Side-chain requirements of a nanobody interface with FlgN

The site on the flagella synthesis protein FlgN, from an unclassified Marinomonas, posed a problem of mixed chemistry. Its helices displayed leucines and alanines among acidic, basic and polar side chains, so a binder had to cover nonpolar surface while accommodating charges of both signs. All structures and binding outcomes described here were predicted by computation, and none was measured in an experiment.

The target sequence, possibly one domain of the protein, was: MLPLIPVLKRNKELLELLLELLTQERVAFGSLNTQKIQEISDAKQSAIDELDQLGEKQHKILCKFGVINPRKPVPGAFKTWLSEQASDDDTRLLVEECEALLVECKGKNFANEKILNSVRRRNQAMLEILKGQNKKHRVYTASGDSRPISSKHIIGSA

The starting nanobody was: QVQLVESGGGLVQAGGSLRLSCAASGFTGSIIEMRWYRQAPGKEREWVAAIRVSDDSTYYADSVKGRFTISRDNAKNTVYLQMNSLKPEDTAVYYCNVFERDAATGITAYWGQGTQVTVSA

Modelled complex:
Amino acid sequence: MLPLIPVLKRNKELLELLLELLTQERVAFGSLNTQKIQEISDAKQSAIDELDQLGEKQHKILCKFGVINPRKPVPGAFKTWLSEQASDDDTRLLVEECEALLVECKGKNFANEKILNSVRRRNQAMLEILKGQNKKHRVYTASGDSRPISSKHIIGSA
Amino acid sequence: QVQLVESGGGLVQAGGSLRLSCAASGFTGSIIEMRWYRQAPGKEREWVAAIRVSDDSTYYADSVKGRFTISRDNAKNTVYLQMNSLKPEDTAVYYCNVFERDAATGITAYWGQGTQVTVSA
Repeated sequence: MLPLIPVLKRNKELLELLLELLTQERVAFGSLNTQKIQEISDAKQSAIDELDQLGEKQHKILCKFGVINPRKPVPGAFKTWLSEQASDDDTRLLVEECEALLVECKGKNFANEKILNSVRRRNQAMLEILKGQNKKHRVYTASGDSRPISSKHIIGSA
Repeated sequence: QVQLVESGGGLVQAGGSLRLSCAASGFTGSIIEMRWYRQAPGKEREWVAAIRVSDDSTYYADSVKGRFTISRDNAKNTVYLQMNSLKPEDTAVYYCNVFERDAATGITAYWGQGTQVTVSA
């Protein structure tokens, strides 16, 4: 018995929410609705903050039960351990669902980032033309945190 | 028009208790989550607790688990944060955060203006 089910269920719920937000974000970019874009960014960050803590909680559980060794980390240790567990189909299915959702979220986030960067480059060029400036001062980031998903959030990547 | 009205902050000695409230009104869609965040001076805003409206499941940051309790009153659309065994490290502005789902507009997050909690040594 491994106390991961509640953590995995919550992780799935948050990833489903994040996927919905990323879909909304693409629509908001297409309509250039700046207020909606900001509202979505705030909501994504809210969900990501909890996802980060879930990842820490999962890591602690895996360490406590000896599934991973933080002193000798082995890539894929959790997935290997999981494949060796007879009759723990519920945990395995939840991990698979979370991984699929995370891949989908990463894909949508990457596509949205490409769109946002293209818009930023056009807006920055227009601002420089309007100001008539040759300064090297450029704002390359509207937000350094516009990419809410990392490999650290994937449940199987301990 | 959506409004979030927070209350219950104040000054308390370490070991004491406070109860925060956030009354939510003006939603046209369904509230799906109610959440609390906090931000200490000079620090990033951090998630504290959440309650899922569909089944009242509750979730807590490790730093507050066992000391704080999130709850809600469905009839009043109000979320509460009971804070016990308060520590100076709990000093922050506490923010209510509510997620609404609407079939036409999707998910929107709303934030309250915050209420100050100060815990003296």

Residues were numbered sequentially along each chain, with no antibody scheme applied. Initially, the binder's CDR3 loop covered target Leu17, Leu21 and Ala43, its CDR1 and CDR2 paired with target Arg10, Glu13 and Glu50, and its framework lay against target Ser46, Asp49 and Gln53. At each step a script edited the best design so far, called the parent.

Step 1 combined Phe99Val and Ile107Phe in CDR3, and predicted affinity fell sharply. Binder Phe99 had rested against target Leu17, Ala43 and Ser46, and binder Ile107 against target Leu17, Glu20 and Leu21. The variant could not be placed reliably and was discarded. Valine may have left a hollow, or the new ring may have crowded the helix.

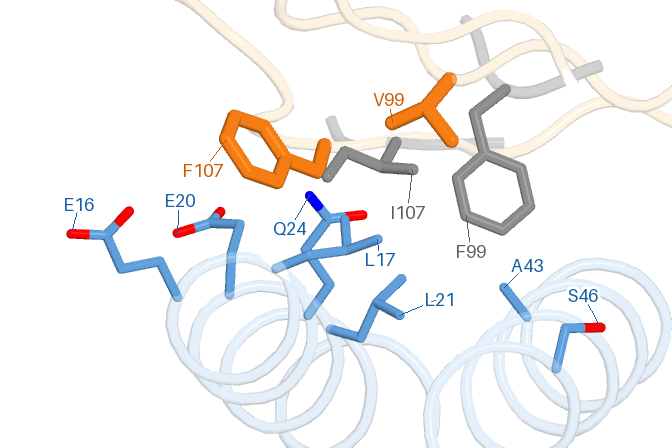
Phe99Val and Ile107Phe, with old side chains in gray, new ones in orange and target residues, including Leu17, Leu21 and Ala43, in blue. Dashes in these pictures mark polar contacts in a single prediction; the text follows the consensus of the predictions, so the two can differ.

Step 2, Thr105Arg in CDR3, gave a better predicted binder, which became the parent. Both residues hydrogen-bonded to target Lys36 through their backbone, so the contacts did not explain the gain.

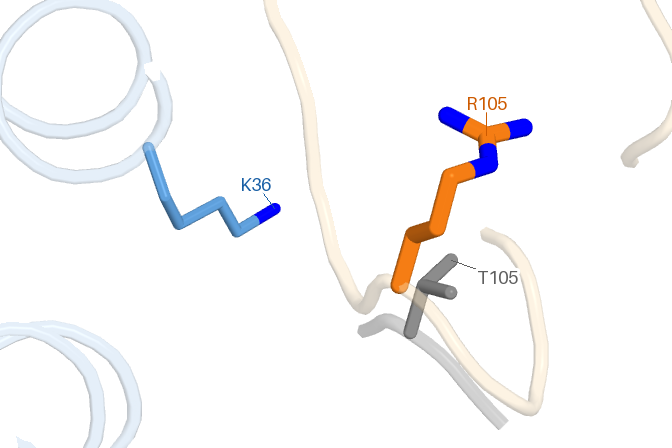
Thr105Arg beside target Lys36.

Step 3 introduced Glu33Phe in CDR1 with Phe99Leu and Ala109Ser in CDR3, and was predicted to impair binding severely. In the parent, Glu33 formed a salt bridge with target Arg10, while binder Phe99 and Ala109 both touched target Ala43. No dependable complex emerged, perhaps because a charge pair and nonpolar cover were removed together.

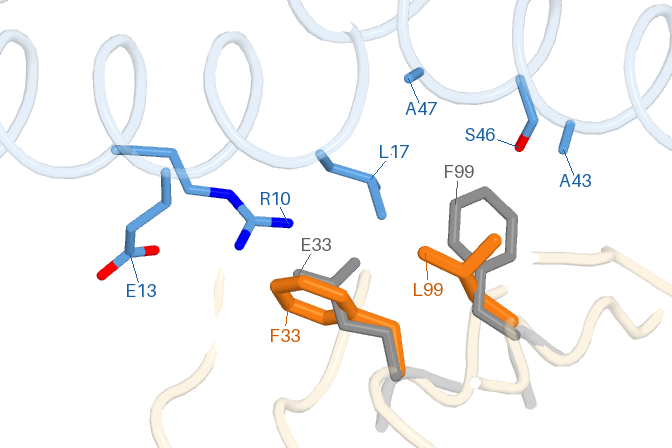
Glu33Phe and Phe99Leu overlaid on the parent's pose, near target Arg10, Leu17 and Ala43.

Step 4 made Arg101Lys, Thr108Ser and Ala109Gly in CDR3, and predicted affinity rose. The lysine preserved the salt bridge to target Glu20. The serine retained threonine's contacts with target Lys36 and Glu39 and added a hydrogen bond to the latter, while the glycine traded contact with target Ala43 for a backbone-to-backbone hydrogen bond with target Glu39. Nearby, binder Ile107, Tyr110 and Trp111 gained contacts with target Lys36, Glu39 and Asp42, respectively, although binder Tyr59 lost its hydrogen bond to target Glu13. Smaller side chains may have let the loop settle closer. All three edits were carried forward, and none could be credited alone.

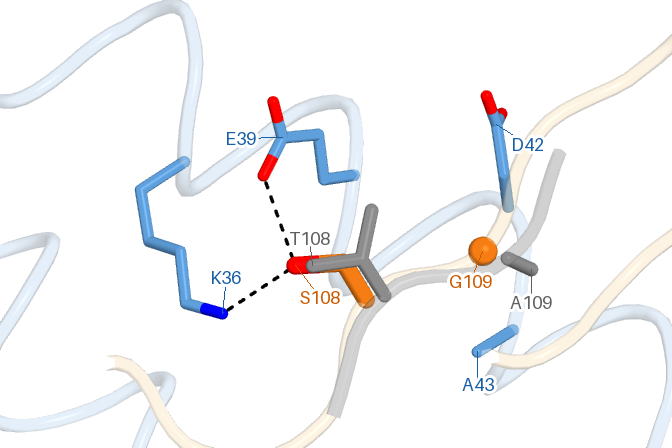
Thr108Ser and Ala109Gly with target Lys36, Glu39, Asp42 and Ala43.

Step 5, the reversion Arg105Thr, left predicted affinity about the same. The backbone bond to target Lys36 persisted, and the earlier advantage of arginine was not evident in the altered loop. The parent kept Arg105.

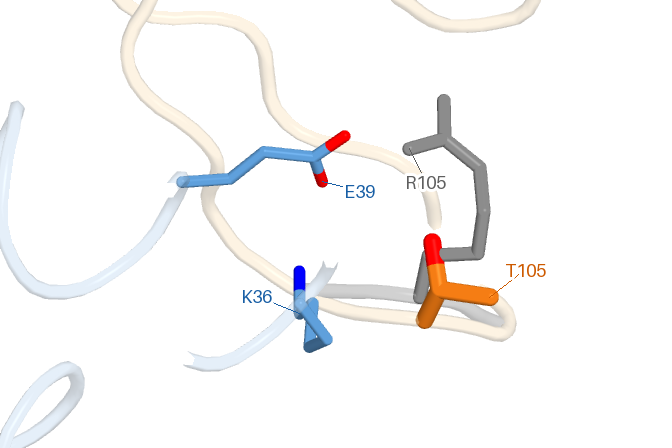
Arg105Thr near target Lys36 and Glu39.

Step 6, Arg52Lys in CDR2, made little difference to predicted binding. Lysine maintained the salt bridge to target Glu13 without arginine's close approach to the positive target Arg10, but binder Lys65 now lay near target Lys57. The edit was not retained.

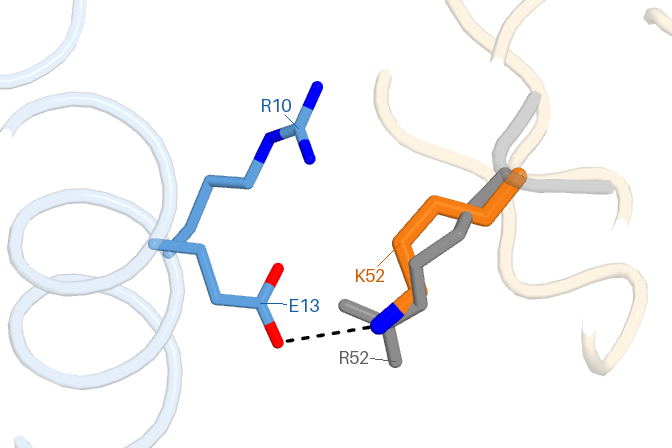
Arg52Lys with target Arg10 and Glu13.

Step 7 paired Arg35Asn in CDR1 with Gly109Met in CDR3 and produced a poorer predicted binder. Binder Arg35 had formed a salt bridge with target Glu50 and hydrogen bonds with target Ser46, whereas asparagine only grazed that glutamate. Methionine lay against target Asp42 and Ala43 but lacked glycine's backbone bond to target Glu39. Either loss could have outweighed the new contacts.

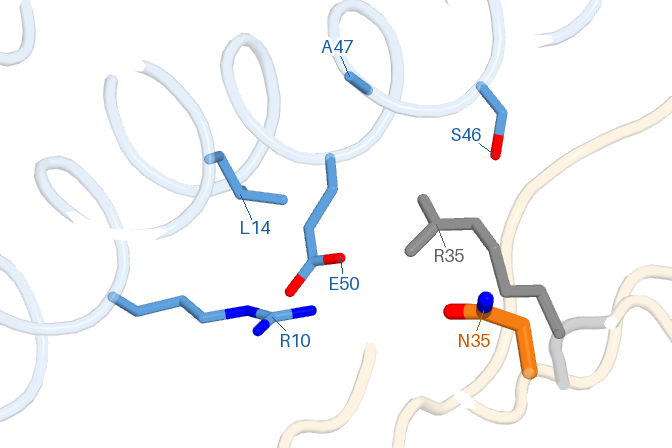
Arg35Asn among target Arg10, Ser46 and Glu50.

Step 8 comprised Arg35Ala, Phe99Tyr and Thr108's restoration by Ser108Thr, and predicted affinity fell steeply. The variant had no reliable binding geometry. Alanine could not replace the salt bridge to target Glu50, and tyrosine would have brought a hydroxyl toward the nonpolar target Leu17 and Ala43, but the separate effects were unresolved.

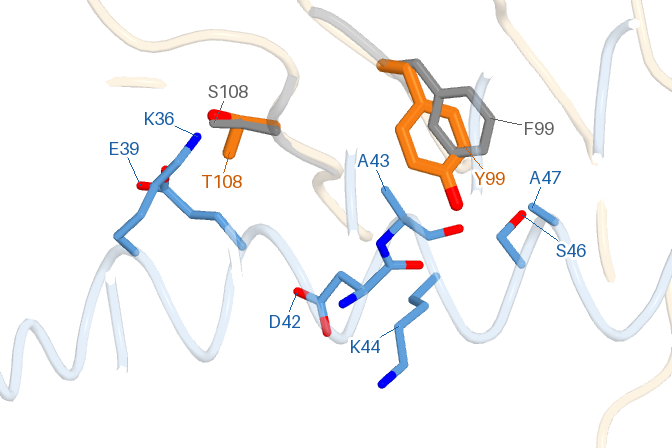
Phe99Tyr and Ser108Thr superimposed on the parent's pose, with target Lys36, Glu39, Ala43 and Ser46.

Step 9 combined Arg52Lys with Phe99Trp and was predicted to improve binding. Tryptophan kept phenylalanine's contacts with target Leu17, Ala43 and Ser46 and extended to target Leu14 and Ala47. It also hydrogen-bonded to target Ser46, as binder Arg35 and Tyr37 gave up their bonds to that side chain. In the framework, Trp47 gained contact with target Asp49, and Trp111 with target Ser46. Because Arg52Lys alone had been neutral on the same parent, the gain probably came from the larger ring spanning both helices. Both edits entered the parent.

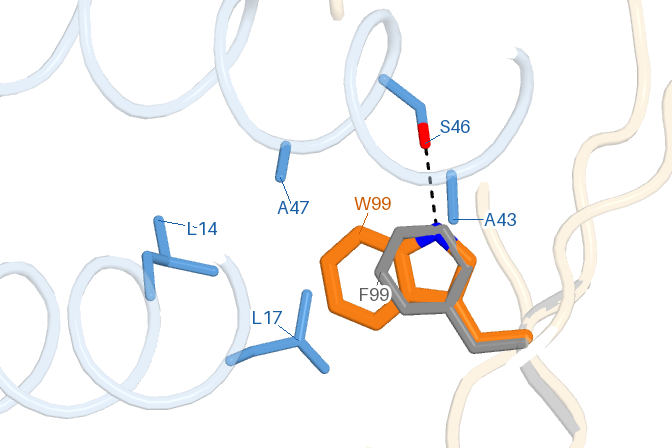
Phe99Trp with target Leu14, Leu17, Ala43, Ser46 and Ala47.

Step 10 placed Asn97Lys, Ser108Asp and Gly109Pro in CDR3, giving a far poorer predicted binder. The replaced residues had together hydrogen-bonded to target Ser46, Lys36 and Glu39, and the variant's position was uncertain. Aspartate may have repelled target Glu39, while proline, which is rigid and lacks a backbone amide hydrogen, may have disrupted the loop's approach.

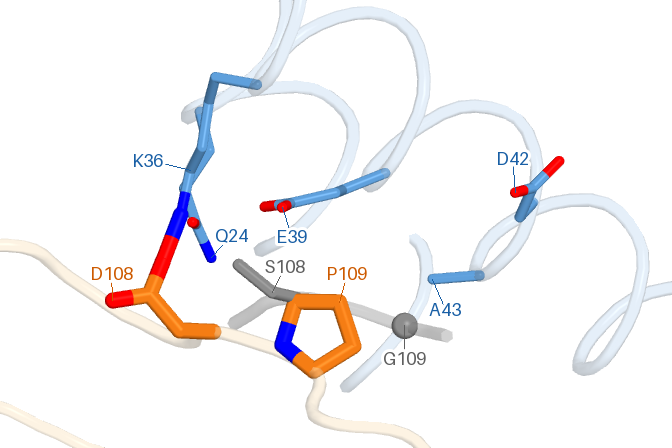
Ser108Asp and Gly109Pro near target Lys36, Glu39 and Asp42.

In step 11, Lys52Ile, Lys101Arg and Ala104Ser were predicted to impair binding greatly. No trustworthy complex was obtained. Binder Ala104 had no steady target contact, and arginine at binder position 101 had previously paired with target Glu20. Loss of the salt bridge from binder Lys52 to target Glu13 was therefore a plausible cause, though not tested alone.

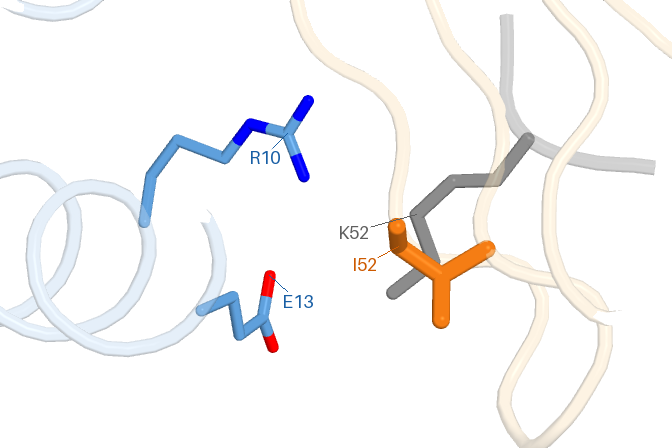
Lys52Ile beside target Arg10 and Glu13.

Step 12 joined Glu33Ile in CDR1 to Tyr59Trp in CDR2, and predicted affinity fell markedly. Both original residues had engaged target Arg10, the glutamate by charge and the tyrosine by lying against it. The variant could not be positioned with confidence, possibly because that arginine lost its countercharge or met too bulky a ring.

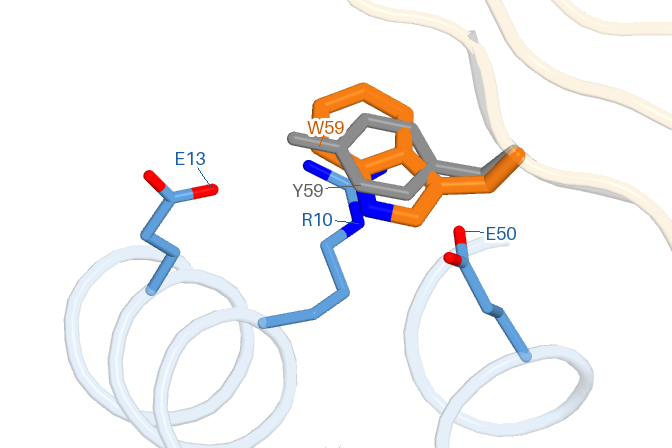
Tyr59Trp overlaid on the parent's pose, with target Arg10, Glu13 and Glu50.

Step 13, with Lys52Arg, Trp99Leu and Lys101Arg, yielded a much poorer predicted binder. The arginines preserved the salt bridges to target Glu13 and Glu20, although binder Arg52 again approached target Arg10. Leucine reached target Leu17 and Ala43 but lost target Leu14, Ser46 and Ala47, and binder Arg35 lost its bridge to target Glu50. Since both arginines had served in earlier parents, removal of the ring seemed the likeliest cause.

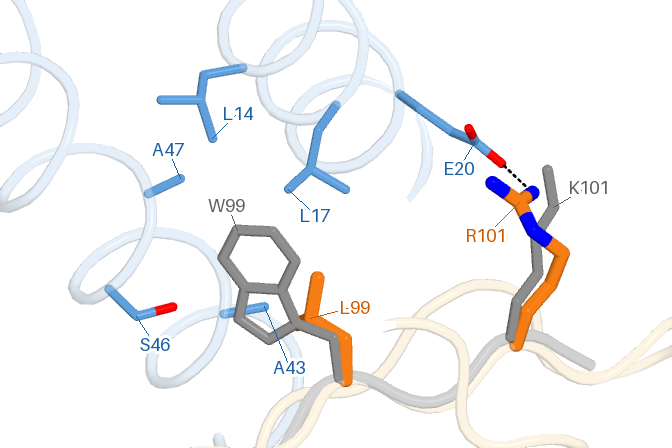
Trp99Leu and Lys101Arg with target Leu14, Leu17, Glu20 and Ala43.

Step 14 made Arg35Ser and Trp99Met, which were predicted to impair binding severely. No reliable arrangement was found. Serine could not supply the charge that had met target Glu50, and flexible methionine probably could not match tryptophan's broad cover of the target's leucines and alanines.

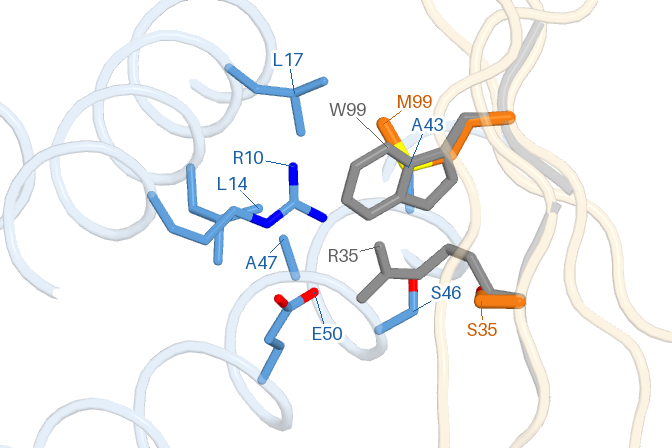
Arg35Ser and Trp99Met laid onto the parent's pose, near target Leu14, Leu17, Ser46 and Glu50.

Step 15 was Ala50Val in CDR2, and predicted affinity fell. Both side chains made only marginal contact with target Arg10 and Glu50, while elsewhere binder Ile107 lost contact with target Leu17. The local contacts did not explain the result, although added bulk may have shifted the binder.

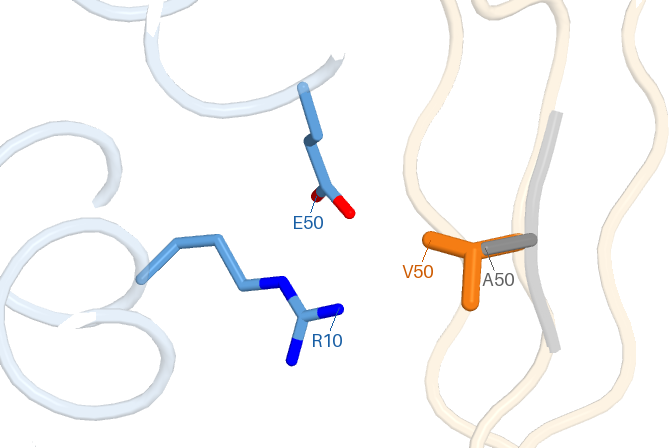
Binder Ala50Val near target Arg10 and Glu50.

Step 16, Arg105Ser, gave a comparable predicted binder. Serine removed a positive charge near target Lys36 and kept the backbone bond to it, again suggesting that the side chain mattered little in this loop. The parent was retained.

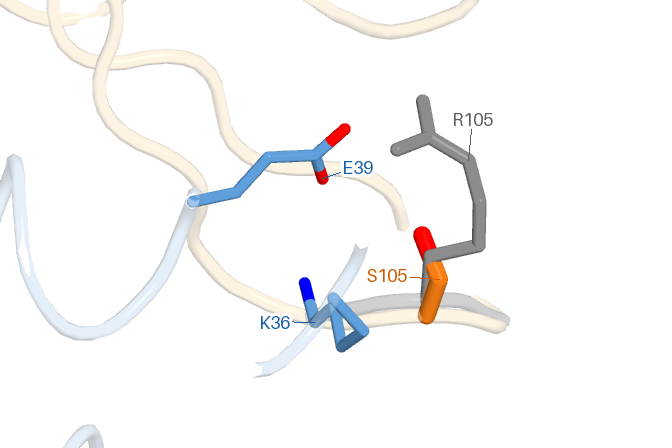
Arg105Ser beside target Lys36 and Glu39.

Step 17 combined Asn97Val with Arg105Ser, and predicted affinity was essentially unchanged. Valine scarcely reached target Ser46, to which asparagine had hydrogen-bonded, and the backbone bond to target Lys36 remained. The asparagine's bond thus appeared dispensable, though neither edit was adopted.

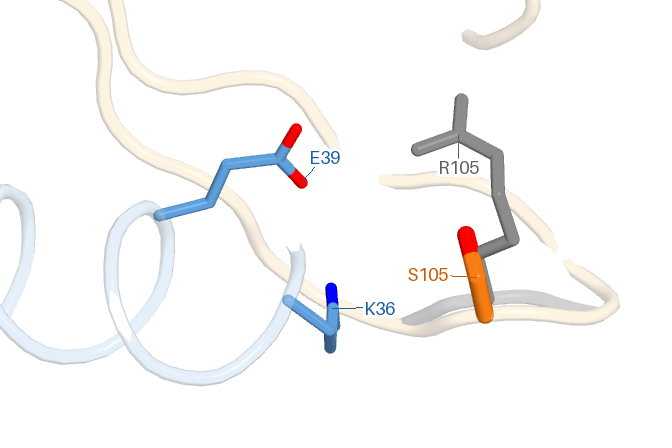
Arg105Ser in the double variant, with target Lys36 and Glu39.

Step 18 paired Tyr59Asp with Ser108Thr and gave a far poorer predicted binder. The tyrosine had lain against target Arg10, and the serine had bonded to target Lys36 and Glu39. The variant had no dependable placement. Threonine had been tolerated in early parents, so suspicion fell more on the aspartate, which removed a ring and may have repelled target Glu13.

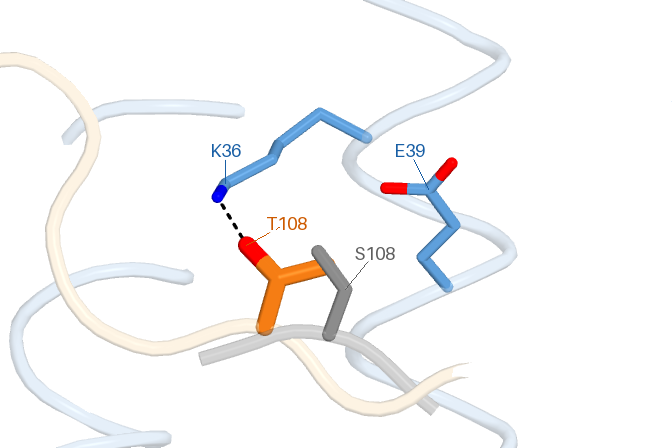
Ser108Thr near target Lys36 and Glu39.

The best design overall came from step 9 and carried Arg52Lys, Phe99Trp, Arg101Lys, Thr105Arg, Thr108Ser and Ala109Gly. It was a far better predicted binder than the starting nanobody, with a confidently modelled interface.

Its sequence was: QVQLVESGGGLVQAGGSLRLSCAASGFTGSIIEMRWYRQAPGKEREWVAAIKVSDDSTYYADSVKGRFTISRDNAKNTVYLQMNSLKPEDTAVYYCNVWEKDAARGISGYWGQGTQVTVSA

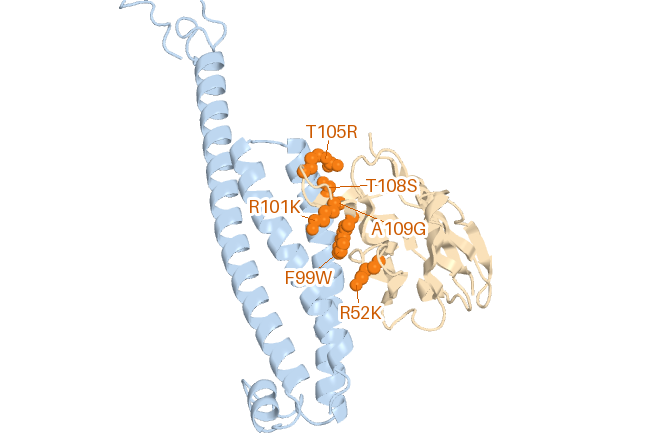
The whole final complex, with the target in pale blue, the binder in pale orange and side chains differing from the start as orange spheres.

The predictions favored a large aromatic side chain at binder position 99, best of all tryptophan, across target Leu14, Leu17, Ala43, Ser46 and Ala47, with binder Ile107, Tyr37 and Trp47 extending the contact. Around this center they favored complementary charges: binder Glu33 for target Arg10, binder Arg35 for target Glu50, and lysine or arginine at binder positions 52 and 101 for target Glu13 and Glu20. The small binder residues Ser108 and Gly109 appeared to suit the approach to target Lys36 and Glu39, whereas binder positions 97 and 105 tolerated some change. The predictions argued against shrinking binder residue 99, removing the charges at 33, 35 or 52, replacing Tyr59, or enlarging residues 50 and 109, although only the caution at position 50 rested on an edit made alone.